User: Here is a ribonuclease target and a 72-residue minibinder. How does the starting design sit?

Target: MAALDHLNALTDFDHTAFDPPHQVIGLDEVGRGPLAGPLVACCVQLPYPAAVELPFLRDSKKLQADEREFLVQRIEQCAVQIGYGVVEAHEFGKELNLHQLTFLAMQRAVEQVDVPVHRFGLLVDGKFPLPQWTGLQKAVVKGDDTSLSVAAASVLAKVYRDRRMKELHERYPMYDFARHVGYGTDLHRQAILEHGPCPEHRSNFLVKILTGSQ

Starting binder: MAYTPSQKRFLRRRLRRFRREKAASVRLLARISDPDDPVYRRLARNLRLSRLILRRLRRDVRIGDGDALDDD

Expert: Two binder helices lie against the target. From the first, Phe10 nestles among target Phe56, Leu63, Glu67 and Phe70, while Phe18 covers target Leu4, Leu7 and Pro55. The second also leans on Leu4, and both form salt bridges. All structures and binding effects here come from computation rather than measurement. Each mutant is compared with the incumbent, the best design so far.

User: Binder Arg13 forms a salt bridge with target Glu67, and binder Leu57 touches target Phe56. Does arginine 13 to phenylalanine, with leucine 57 to tyrosine, weaken or strengthen predicted binding?

Expert: It weakens it greatly, and no reliable pose emerges. Losing the charge pair or crowding Phe56 could be responsible, but the mutations aren't separated.

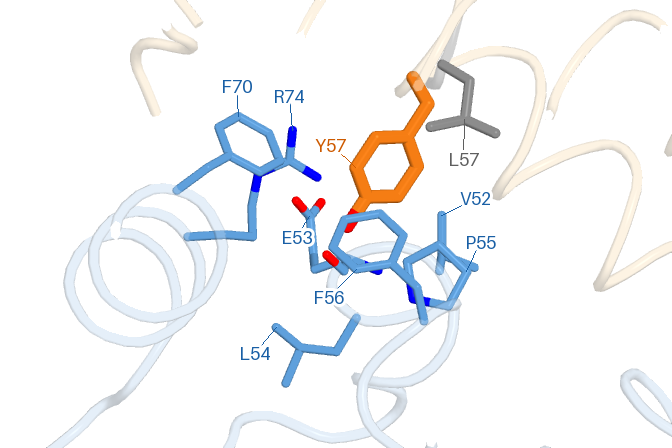
Leucine 57 to tyrosine, overlaid on the incumbent's pose near Phe56, with the old side chain gray, the new one orange and target residues blue. Each close-up shows one of several predicted models, with close polar atoms joined by dashes; a bond that most other predictions lack is treated as absent in the text.

User: Leu49, on the binder's second helix, rests against target Leu4. What happens to predicted affinity with leucine 49 to glutamate?

Expert: It falls. Glu49 hydrogen-bonds to target Asn8 and touches Val52 but leaves Leu4, as does binder Ser50. The new bond probably can't repay putting a charge in a greasy spot.

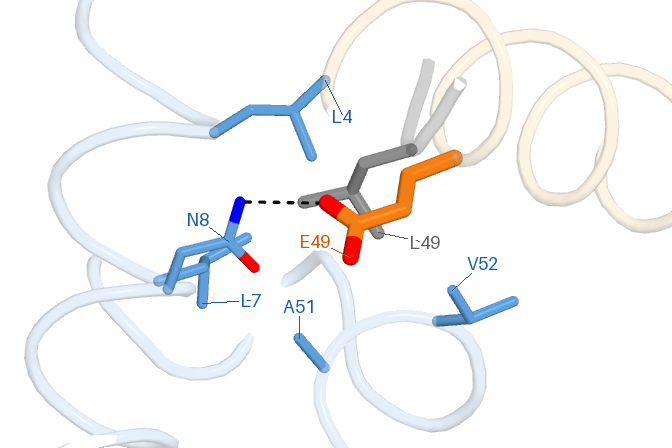
Leucine 49 to glutamate, with target Leu4, Asn8 and Val52.

User: Binder Leu11 contacts target Phe70, and binder Ser50 contacts target Leu4. What does leucine 11 to tyrosine, plus serine 50 to threonine, do to modelled binding?

Expert: It weakens it sharply, leaving no trustworthy placement. Both side chains grow, so crowding is plausible at either site.

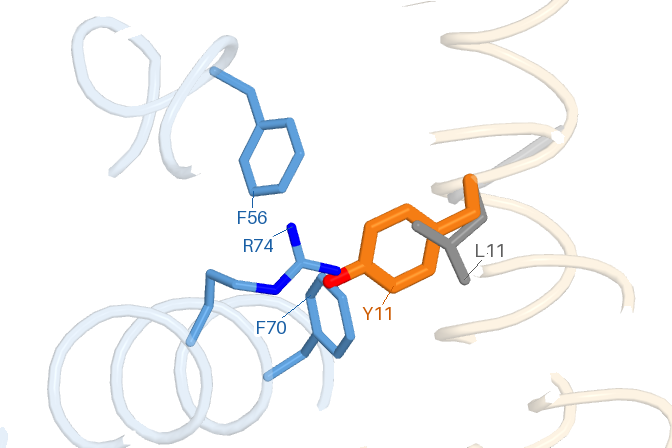
Leucine 11 to tyrosine, overlaid on the incumbent's pose beside target Phe56 and Phe70.

User: Quick sanity check on phenylalanine 10 to methionine, in that pocket of target Phe56, Leu63, Glu67 and Phe70: predicted gain, loss, or wash?

Expert: A large loss, with no convincing complex. Methionine is hydrophobic but flexible, and probably can't replace a broad, flat ring among the target's aromatics.

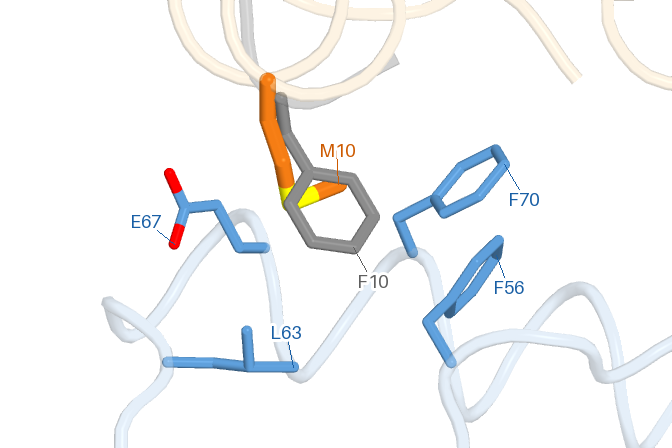
Phenylalanine 10 to methionine, overlaid on the incumbent's pose among target Phe56, Leu63, Glu67 and Phe70.

User: Arg17, on the binder's first helix, pairs with target Asp59. What would you anticipate for binding from arginine 17 to tyrosine?

Expert: Essentially no predicted change. Tyr17 gives up the salt bridge and touches target Ala3, suggesting that this bridge contributes little. The starting design remains the incumbent.

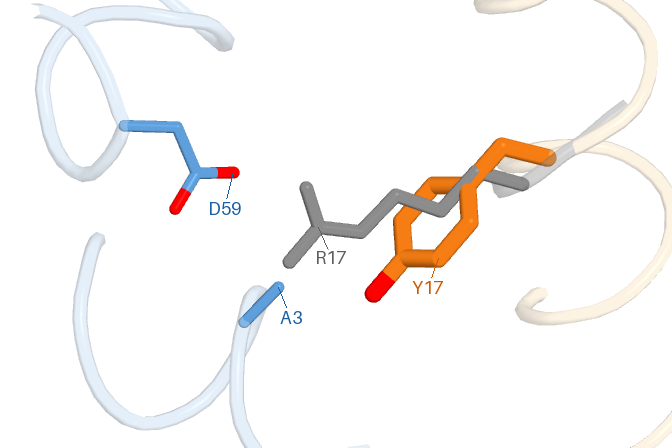
Arginine 17 to tyrosine, with target Ala3 and Asp59.

User: Binder Phe10 fills its pocket, and Phe18 covers target Leu4, Leu7 and Pro55. Is phenylalanine 10 to asparagine, with phenylalanine 18 to isoleucine, something I'd regret ordering?

Expert: Probably; predicted binding gets far worse, and the pose is uncertain. Two rings disappear from hydrophobic patches at once, so Phe18's own contribution stays unknown.

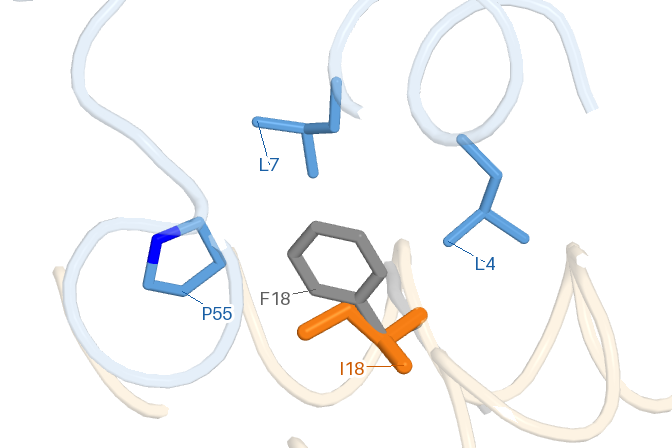
Phenylalanine 18 to isoleucine, overlaid on the incumbent's pose near target Leu4, Leu7 and Pro55.

User: Back to binder Leu49, against target Leu4. Does leucine 49 to phenylalanine weaken or strengthen modelled binding?

Expert: It weakens it severely, with no dependable pose. The ring may be too bulky here. Taken with the glutamate result, this suggests the site prefers a medium-sized aliphatic side chain.

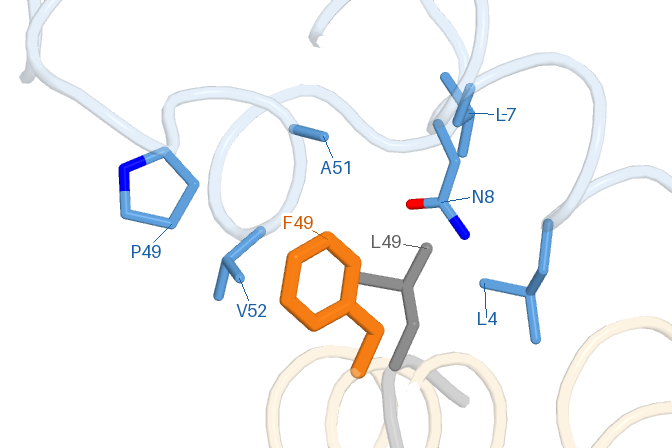
Leucine 49 to phenylalanine, overlaid on the incumbent's pose near target Leu4, Leu7 and Val52.

User: Binder Arg56 bridges to target Glu53 but also lies against the like-charged Arg74. What happens to predicted affinity with arginine 56 to tyrosine, plus phenylalanine 10 to glutamine in the Phe56 pocket?

Expert: It falls steeply, and the binder finds no clear placement. A polar amide replacing the pocket's ring could be enough to explain that, so we learn little about Arg56.

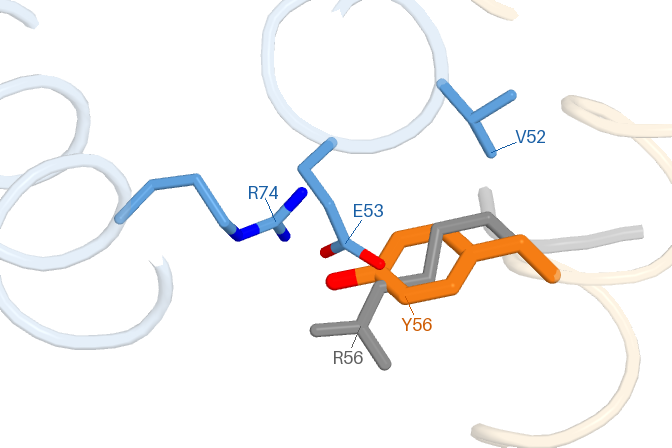
Arginine 56 to tyrosine, overlaid on the incumbent's pose near target Glu53 and Arg74.

User: Asp60, on the binder's second helix, forms a salt bridge with target Arg74. What does aspartate 60 to asparagine do to computed binding?

Expert: It weakens it greatly, and no credible pose remains. Asparagine keeps roughly the same shape, so the missing charge is the likely cause. That charge may also offset the repulsion between binder Arg56 and target Arg74.

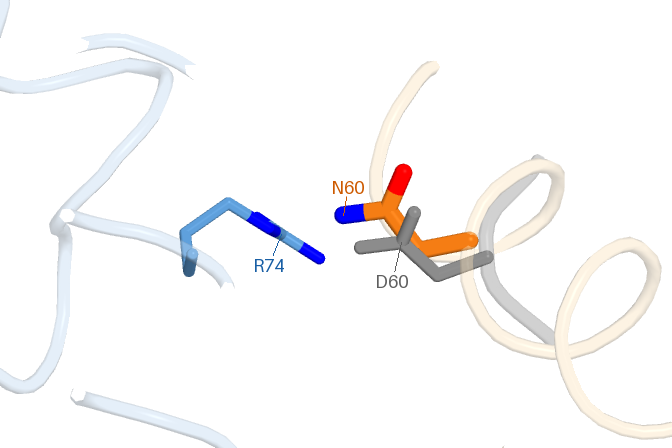
Aspartate 60 to asparagine, overlaid on the incumbent's pose beside target Arg74.

User: Binder Glu21 hydrogen-bonds to the backbone of target Met1 and touches Met1, Ala3 and Leu4. Glutamate 21 to leucine: predicted gain, loss, or wash?

Expert: A wash. Leu21 keeps only the Leu4 contact, while binder Leu49 takes over from Phe18 in touching target Leu7. Either the hydrogen bond matters little or hydrophobic packing compensates. The mutation isn't kept.

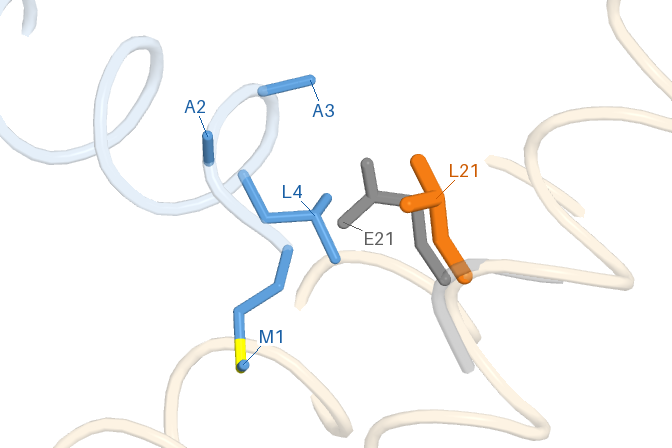
Glutamate 21 to leucine, with target Met1, Ala3 and Leu4.

User: Binder Phe10 and Leu57 both touch target Phe56. What would you anticipate from phenylalanine 10 to tyrosine together with leucine 57 to alanine?

Expert: A large predicted decline, without a reliable complex. The added hydroxyl may sit poorly in the pocket, or alanine may leave Phe56 underpacked. This pair can't tell us which.

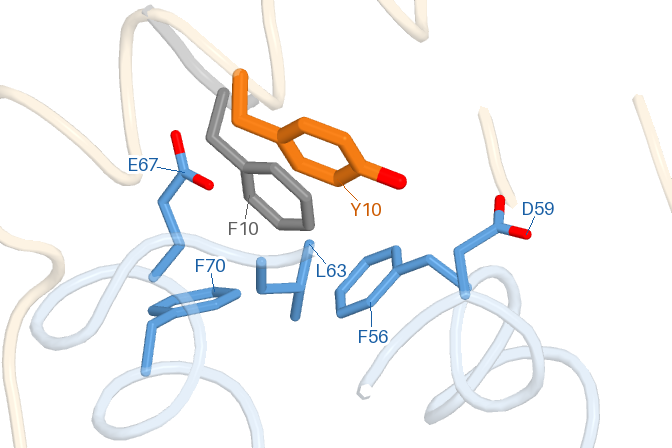
Phenylalanine 10 to tyrosine, overlaid on the incumbent's pose among target Phe56, Leu63, Glu67 and Phe70.

User: Binder Arg45 hydrogen-bonds to target Asn8 and pairs with Asp12. Would I regret ordering arginine 45 to glutamate, binding-wise?

Expert: Probably; predicted binding is far worse, and the placement is unresolved. Reversing the charge likely turns attraction to Asp12 into repulsion.

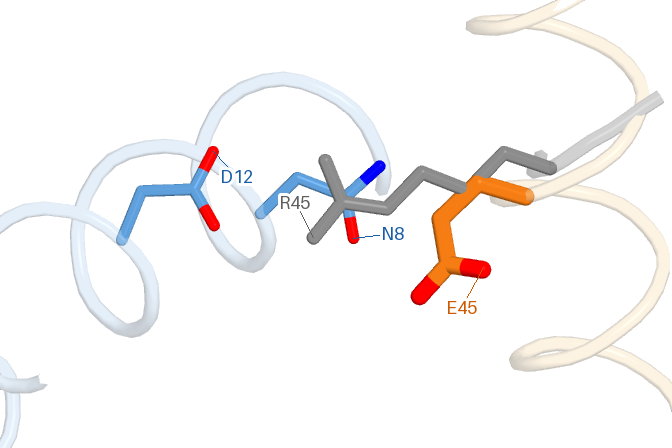
Arginine 45 to glutamate, overlaid on the incumbent's pose near target Asn8 and Asp12.

User: Binder Arg17 pairs with target Asp59, and binder Leu43 touches target Met1. Does arginine 17 to alanine, with leucine 43 to isoleucine, weaken or strengthen predicted binding?

Expert: Neither; it's about steady. Ala17 makes no lasting target contact, while Ile43 still reaches Met1. As with tyrosine at 17, the bridge looks dispensable. The starting design is still the incumbent.

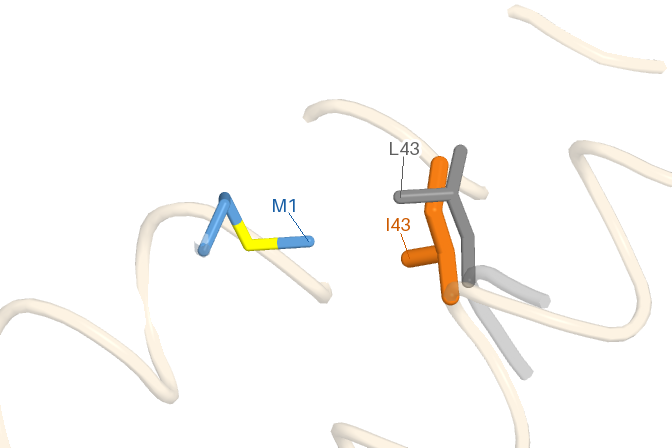
Leucine 43 to isoleucine, beside target Met1.

User: Arg14, on the binder's first helix, lies against target Phe56 and forms a salt bridge with Asp59. What happens to predicted affinity with arginine 14 to glutamate?

Expert: It rises greatly, and this mutant becomes the incumbent. Glu14 still touches Phe56 but now pairs with target Arg58. Binder Phe18 also gains contact with target Ala3 and Arg58, and binder Ala24 with Met1. An acid probably suits this arginine-rich helix because it can engage Arg58 instead of repelling it, which may let that residue settle against Phe18.

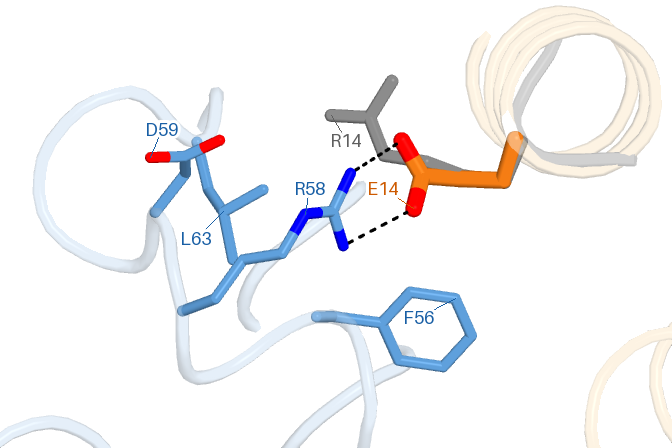
Arginine 14 to glutamate, with target Phe56, Arg58 and Asp59.

User: In that new incumbent, Phe10 sits among target Phe56, Leu63, Glu67 and Phe70, and Ser50 touches target Leu4. What does phenylalanine 10 to tryptophan, plus serine 50 to alanine, do to predicted binding?

Expert: It strengthens it, and both mutations carry forward. Trp10 and Ala50 keep their predecessors' partners. Binder Leu11 gains target Phe56 and binder Ser6 hydrogen-bonds to Glu67, while contacts from binder Gln7 to Phe70, and from Ala24 and Leu43 to Met1, drop away. The larger ring may fill the pocket better, and alanine favors a helix and suits a leucine neighbor, but neither can be credited separately.

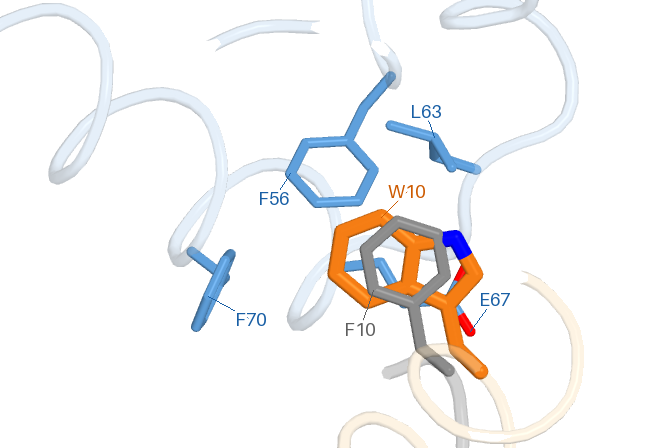
Phenylalanine 10 to tryptophan, among target Phe56, Leu63, Glu67 and Phe70.

User: Which design comes out best overall?

Expert: The one carrying Trp10, Glu14 and Ala50. Its predicted binding is far better than the starting design's, and its interface is modelled with confidence.

Final binder: MAYTPSQKRWLRRELRRFRREKAASVRLLARISDPDDPVYRRLARNLRLARLILRRLRRDVRIGDGDALDDD

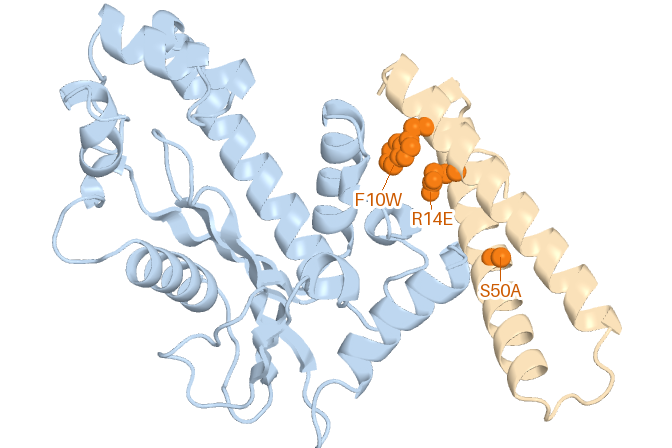
The final complex, with the target pale blue, the binder pale orange and the side chains that differ from the start as orange spheres.

User: So what does this target want from a binder?

Expert: The predictions favor hydrophobic packing on two patches, flanked by matched charges. At target Phe56 and Phe70, they favor a large, mostly nonpolar ring at binder position 10, phenylalanine or tryptophan. Leu11 and Leu57 pack alongside, though neither is changed in isolation. At target Leu4, they favor leucine at 49, with Phe18 and a small residue at 50 completing the patch in the best design.

For charge, they favor an acid at binder 14 facing target Arg58, an acid at 60 facing Arg74, and arginine at 45 facing Asp12. Binder positions 17, 21 and 43 tolerate the substitutions tried, so a salt bridge or hydrogen bond in a model isn't necessarily an important one.

They argue against methionine at 10, glutamate or phenylalanine at 49, neutralizing Asp60 and reversing the charge at 45. Asparagine, glutamine and tyrosine at 10 also look risky, though each appears only alongside another mutation.